The binder covers a mostly helical surface of the PTS lactose/cellobiose transporter subunit IIA from Lachnospiraceae, where a phenylalanine, a leucine, an isoleucine and a methionine lie among serines and charged side chains. All structures and outcomes here are computed, so each change in binding is a prediction rather than a measurement.

Target sequence: MEGLELICFNIISSVGMAKSSYVEAMRAAAKGDYEESAAKMKEGDGYYSKGHDAHLELLSNEANGAELNAGVILMHAEDQMMAAETVRLMAEENIKLYRKIQELEGR

The starting binder, a nanobody: QVQLVESGGGLVQPGGSLRLSCAASGFTDSPYVDGWFRQDPGKEREFVAALDQDGIIAAYADSVKGRFTISRDNAKNTLYLQMNNPKPEDTAVYYCARGRKGVNIGKPSEIDYWGQGTQVTVSS

The two are predicted to dock like this:
């Protein structure tokens, strides 16, 4: 069983990569490269899923009676997961806006 | 060819100190997540410490927290484990590990690269 600190470390690492991928997806869309944008969104979802799997391990440990005493690193891991989810939502909406701008400008 | 080479192992007295090094070569780019594991004969490899791709966040096994410090010198592409106040229980073969972005560094089955190991013996 992994220690609580290591679980939090893995959450932070994985969702940090997810966040970076979603930002890259928005930047690709801004340049009109929607194929690259979609690839980066999928890449980000892969990293987020790994962070979510690590979070499930944390929940499994708690359900089995393990004490949670992580303090600040646990709070940081949770806020980074929420941040990655928020960036994903913003990326989806941002990409839709770039597509609409492209349509309004014509071909 | 990618390669991780550990060095610095040996005999140390309890309460002393020892610094392990892991020289990485042949890796092309991209941030990696680095770690140290150790293994007693007949047992599974045990997580010791990890350092994130930026070198800012570290995680330690409870058994070594406060005594061991992981660090990386990016200019030398070398990972370190500073072992202060070692105990006889720390006797093991120590392995350098490197995982690509997004791996669970605490799960040996997800580790992409391993060194050959260096023996650390803490006299009783």
């Amino acid at each position: 069983m992994e220690g609580l600190e290591l679980i939090c470390f893995n959450i932070i690492s994985s969702v940090g990569m997810a966040k970076s991928s979603y930002v890259e997806a928005m930047r690709a869309a801004a340049k009109g490269d929607y194929e690259e944008s979609a690839a980066k969104m999928k890449e980000g979802d892969g990293y987020y899923s790994k962070g979510h799997d690590a979070h499930l391990e944390l929940l499994s440990n708690e359900a089995n009676g393990a004490e949670l005493n992580a303090g600040v690193i646990l709070m940081h891991a949770e806020d980074q997961m929420m941040a990655a989810e928020t960036v994903r939502l913003m990326a989806e909406e941002n990409i839709k806006l770039y597509r609409k701008i492209q349509e309004l400008e014509g071909r | 060819q990618v390669q991780l080479v550990e060095s610095g192992g040996g005999l140390v007295q309890p309460g002393g100190s020892l610094r392990l090094s892991c020289a990485a070569s042949g890796f092309t780019d991209s941030p990696y997540v680095d770690g140290w594991f150790r293994q007693d004969p007949g047992k599974e490899r045990e997580f010791v410490a990890a350092l994130d791709q930026d070198g800012i966040i570290a995680a330690y096994a409870d058994s070594v927290k406060g005594r061991f410090t992981i660090s990386r010198d990016n200019a030398k592409n070398t990972l370190y484990l500073q072992m202060n106040n070692p105990k006889p229980e720390d006797t093991a073969v120590y392995y350098c590990a490197r995982g690509r972005k997004g791996v669970n560094i605490g799960k040996p089955s997800e580790i992409d690269y391993w060194g050959q190991g260096t023996q650390v013996t803490v006299s009783s």

Residues are numbered sequentially along each chain, not by an antibody scheme. At the start, binder residues V33, A50, D52, I57, A59 and I105 gather around target F9. Binder Q53 and N104 hydrogen-bond to target S13 and N10 respectively. From the nanobody's framework, F47 rests on target L6 and K65 forms a salt bridge with target E5. Each candidate is compared with the parent, meaning the best design so far.

## Candidate 1: positions 51 and 52

Two CDR2 swaps come together: L to M at position 51 and D to V at position 52. L51 grazes target F9, while D52 lies against it. The pair is predicted to be neutral, and the parent stays. M51 still only grazes the ring, and V52 contacts target F9 and S13. Valine looks a better neighbour for an aromatic ring than aspartate, but no advantage shows in this pairing.

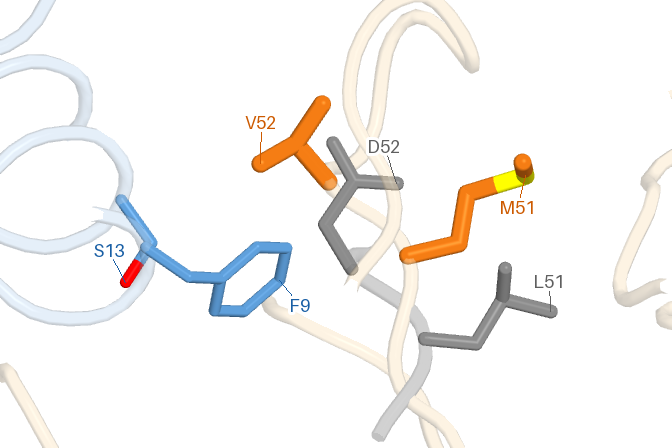
L to M at 51 and D to V at 52, with old side chains gray, new ones orange, and target F9 and S13 blue. The close-ups each come from a single predicted structure, whose polar contacts are dashed; the discussion ignores those that don't recur across predictions.

## Candidate 2: position 30

The swap is S to G at position 30, a CDR1 site with no lasting target contact. Predicted binding is stronger, and this becomes the parent. Glycine makes no lasting contact either, so contacts do not explain the gain. Its backbone freedom may let the loop settle more comfortably.

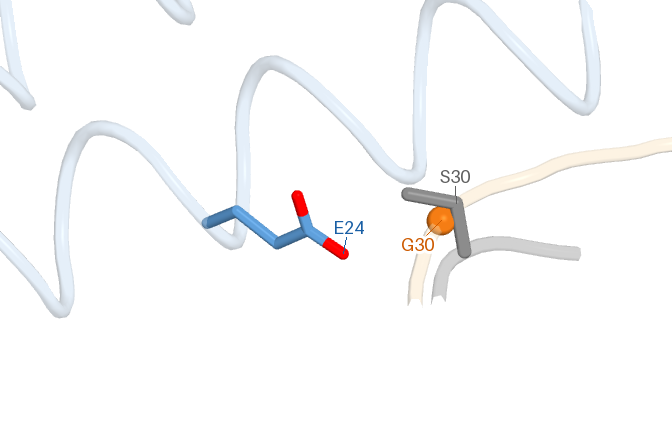
S to G at 30, with target E24 drawn and the old binder laid onto the new pose.

## Candidate 3: position 101

In CDR3, K to L at position 101 replaces a lysine that brushes target Y47 and K50. The candidate ranks lower and is set aside. Leucine settles against target S13 and M17, while binder P31 loses its contact with M17. The new hydrophobic contact may come at the expense of an existing one, and the lost charge may also matter.

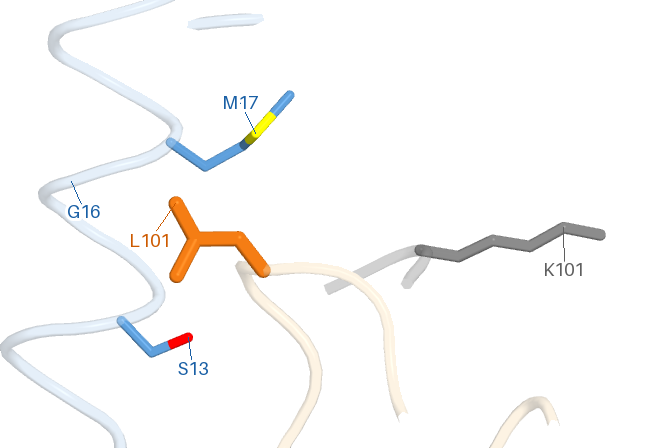
K to L at 101 with target S13, G16 and M17, the old binder overlaid on the new pose.

## Candidate 4: position 58

A to D at position 58 alters a CDR2 residue in light contact with target E5 and F9. Predicted binding is much weaker, so alanine stays. The aspartate only skims target F9 and I73. A carboxylate is costly to shield from water and could be repelled by target E5, though its extra size may also count.

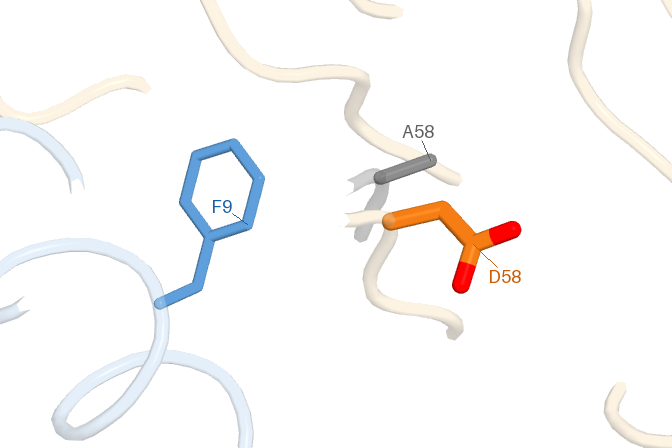
A to D at 58, shown with target F9.

## Candidate 5: position 106

G to L at position 106 adds a side chain where CDR3 only just reaches target L6. The candidate scores level with the parent and is not kept. Leucine now rests on L6, and binder P31, Q53 and I57 gain contacts with target S20, G16 and H76 respectively. However, the backbone of binder I105 loses a hydrogen bond to target N10, which may cancel the added packing.

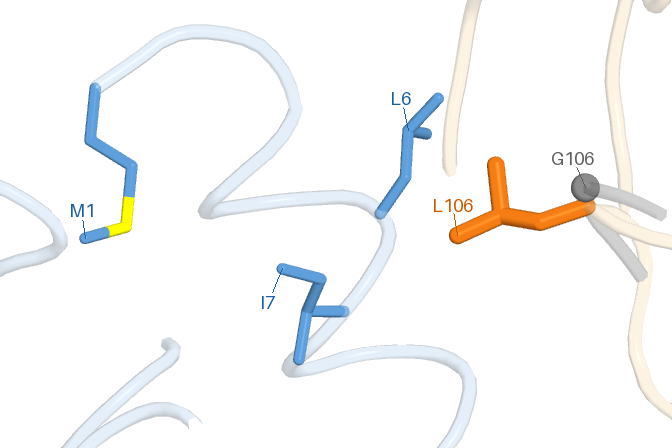
G to L at 106, shown with target M1, L6 and I7.

## Candidate 6: position 31

The CDR1 swap P to I at position 31 replaces a proline lying against target M17 and Y47. It is predicted to be strongly deleterious and is dropped. The variant cannot be placed reliably on the target, so its contacts are unknown. Proline restrains the backbone as well as offering a nonpolar surface, and isoleucine may be unable to hold the same loop shape.

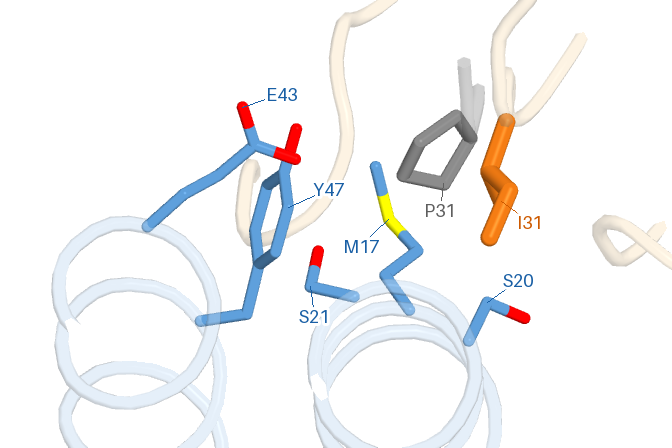
P to I at 31 with target M17, S20, S21, E43 and Y47, the variant laid onto the parent's pose.

## Candidate 7: position 32

Next door, Y to E at position 32 removes a ring that lightly touches target M17. This candidate scores far below the parent, which stays. Glutamate finds no steady partner, although binder Q53 gains a hydrogen bond to the backbone of target S13 and binder I57 meets target H76. So slight a lost contact hardly explains the drop; perhaps the ring supports CDR1, or the charge is unwelcome.

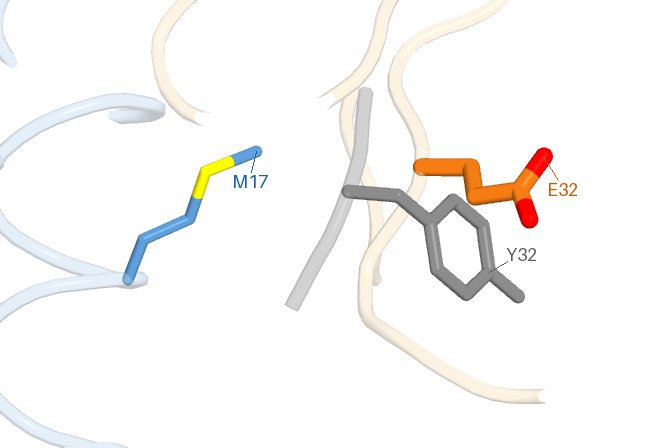
Y to E at 32, shown with target M17.

## Candidate 8: position 31

P to K at position 31 puts a long, charged chain in place of the proline that rests on target M17 and Y47. The swap is expected to hurt, and proline is retained. Lysine only brushes target M17 and S20, even as binder Q53 gains contacts with target S13 and M17. With both a hydrophobic and a charged replacement disfavored, proline's compact, rigid ring seems to be what matters.

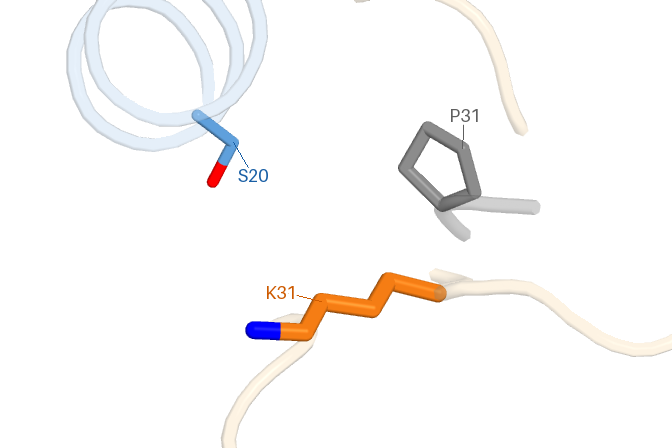
P to K at 31 with target S20, the old binder overlaid on the new pose.

## Candidate 9: position 101

K to E at position 101 reverses the charge of the residue that skims target Y47 and K50. The candidate ranks far lower and is discarded. Glutamate lies against Y47, and binder Q53 and I57 gain contacts with target S13 and H76, but binder P31 again loses target M17. Attraction to target K50 might have suggested the opposite result. As with leucine, disturbed CDR1 packing is a possible cause.

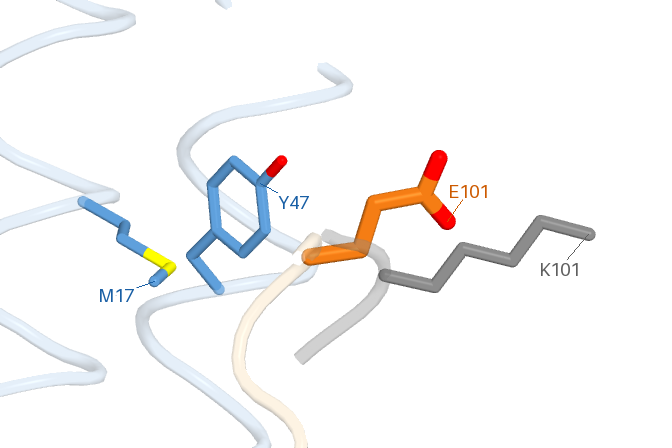
K to E at 101, shown with target M17 and Y47.

## Candidate 10: position 57

I to V at position 57 trims one carbon from a CDR2 residue that sits against target F9. The swap is predicted to be beneficial and joins G30 in the parent. Valine contacts both F9 and I12 of the target, and binder Q53 gains a hydrogen bond to the backbone of target G16. The shorter branched side chain may let CDR2 seat more snugly on the helix.

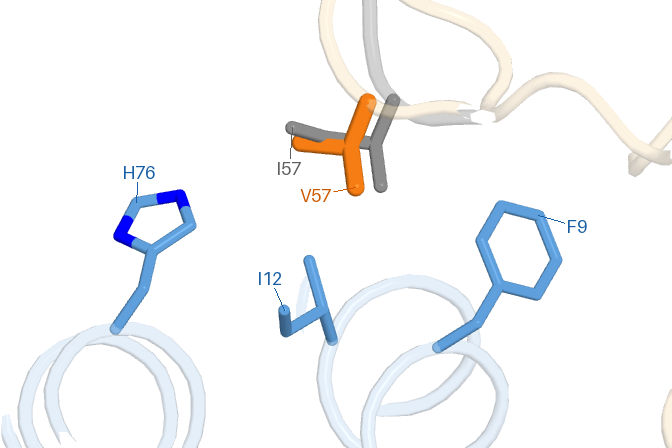
I to V at 57, shown with target F9, I12 and H76.

## Candidate 11: position 101

K to E at position 101 is now made in the new parent, where the lysine just grazes target K50. Predicted binding is again much weaker, and lysine stays. Glutamate rests on target Y47, which binder P31 no longer contacts. Binder Q53 trades its hydrogen bonds to target G16 and S20 for one to the S13 backbone. Added packing on target M17 and L6 apparently cannot make up for this rearrangement.

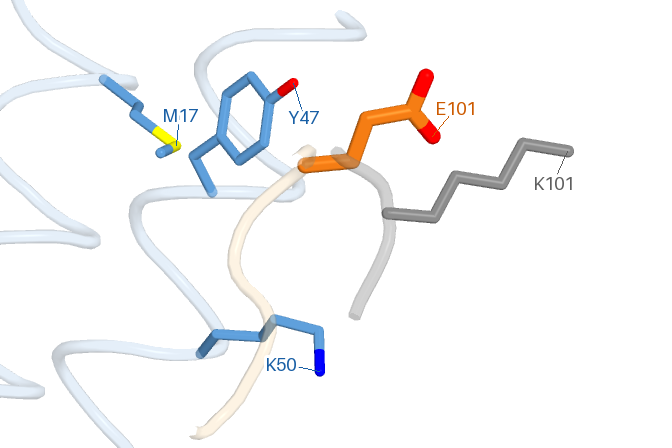
K to E at 101, shown with target M17, Y47 and K50.

## Candidate 12: positions 32 and 107

This candidate combines Y to F at position 32 in CDR1 with K to R at position 107 in CDR3. Y32 brushes target M17, and K107 has no steady partner. The pair scores above the parent, and both swaps are carried forward. F32 keeps the light touch on M17, while R107 forms a salt bridge with target E57. Arginine's broad, flat charged group suits a carboxylate, making the bridge a plausible contributor, but neither swap is tested alone.

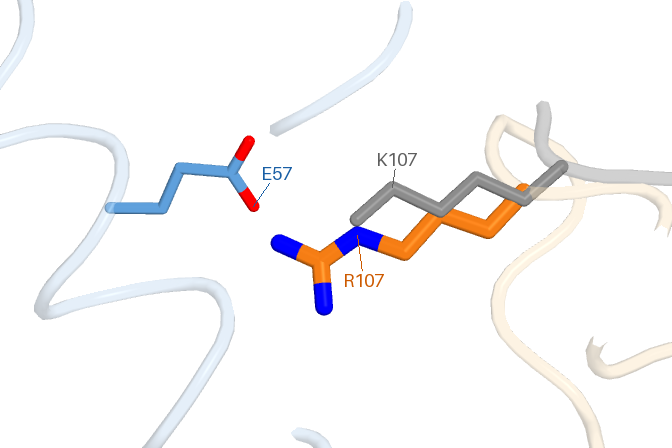
K to R at 107, shown with target E57.

## Candidate 13: positions 103 and 106

CDR3 takes V to F at position 103 and G to S at position 106. V103 lies against target M17 and K50, while G106 skims target E2, L6 and N10. Together the swaps are expected to hurt, and neither is kept. F103 retains K50 and makes a backbone hydrogen bond to target S14, and S106 grazes E2 and L6. Neither position 103 nor binder V33 now rests on M17. The ring may shift the loop, but the serine could share the blame.

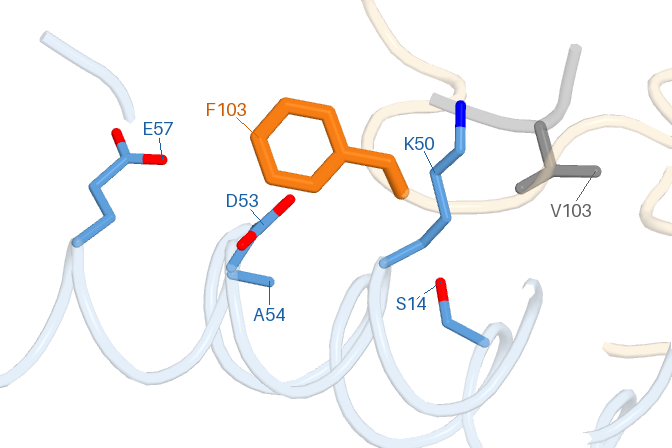
V to F at 103 with target S14, K50, D53, A54 and E57, the old binder laid onto the new pose.

## Candidate 14: position 58

A to Y at position 58 puts a large ring where alanine lightly meets target E5 and F9. The candidate ranks far below the parent and is dropped. No dependable pose emerges, so there are no new contacts to read. Taken with the aspartate result, this suggests that the site needs a small side chain.

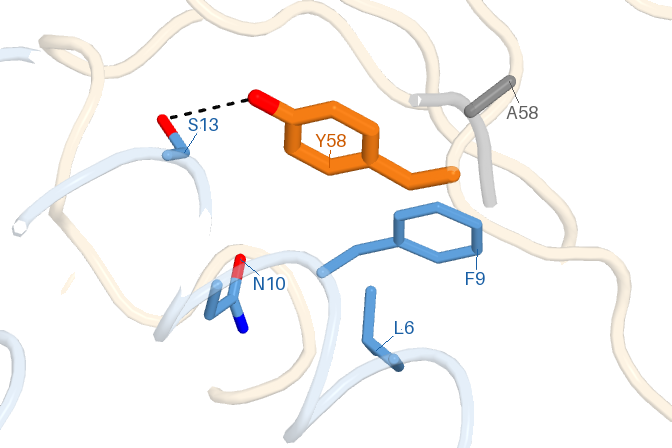
A to Y at 58, shown with target L6, F9, N10 and S13.

## Candidate 15: position 103

V to E at position 103 brings a charge to the residue resting on target M17 and K50. Predicted binding is about the same, and valine stays. Glutamate merely brushes target N10, while the backbone of binder G102 gains a hydrogen bond to target S14. That bond may offset the lost packing, so valine's contacts appear replaceable.

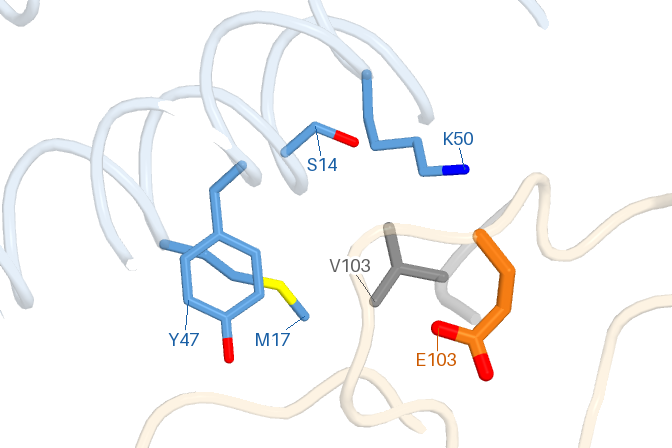
V to E at 103, shown with target S14, M17, Y47 and K50.

## Candidate 16: position 103

V to L at position 103 lengthens the hydrophobic side chain that meets target M17 and K50. The swap is predicted to be strongly deleterious, leaving the parent unchanged. Leucine contacts target S14, M17, Y47 and K50, but binder R107 loses its salt bridge with target E57. Wedging more bulk into this spot may displace the rest of CDR3, which glutamate perhaps avoids by staying largely clear of the surface.

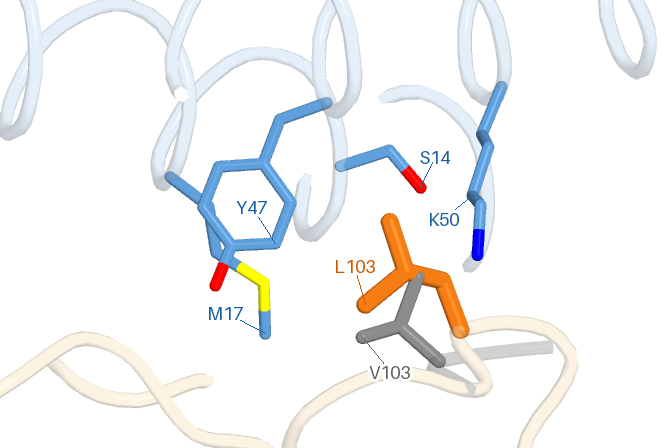
V to L at 103, shown with target S14, M17, Y47 and K50.

## The resulting design

The best design carries S to G at position 30, Y to F at position 32, I to V at position 57 and K to R at position 107. Its predicted binding is much stronger than that of the starting nanobody, and its interface is modelled with confidence.

Final sequence: QVQLVESGGGLVQPGGSLRLSCAASGFTDGPFVDGWFRQDPGKEREFVAALDQDGIVAAYADSVKGRFTISRDNAKNTLYLQMNNPKPEDTAVYYCARGRKGVNIGRPSEIDYWGQGTQVTVSS

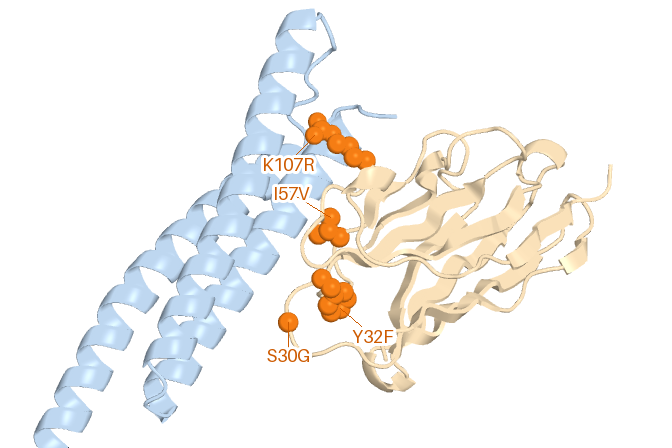
The whole final complex, with the target pale blue, the binder pale orange and side chains that differ from the start as orange spheres.

The predictions favor a binder that surrounds target F9 with compact, mostly nonpolar side chains: V33, A50, V57, A59 and I105, alongside D52. A second patch, formed by target M17, Y47 and K50, is covered by binder P31, V33 and V103, and binder F47 covers target L6. Polar groups complete the interface. Binder Q53 hydrogen-bonds to target G16 and S20, binder N104 and the I105 backbone to target N10, and the backbone of binder R100 to target Y47. The binder's positive K65 and R107 pair with target E5 and E57.

Binder positions with little direct contact matter too. The predictions favor glycine at 30, an aromatic ring at 32, alanine at 58 and lysine at 101. They disfavor replacing P31, placing acidic residues at 32, 58 or 101, and adding hydrophobic bulk at 58 or 103. On this surface, extra contact alone is a poor guide, and the swaps expected to help are modest ones that preserve the packing around target F9 and M17.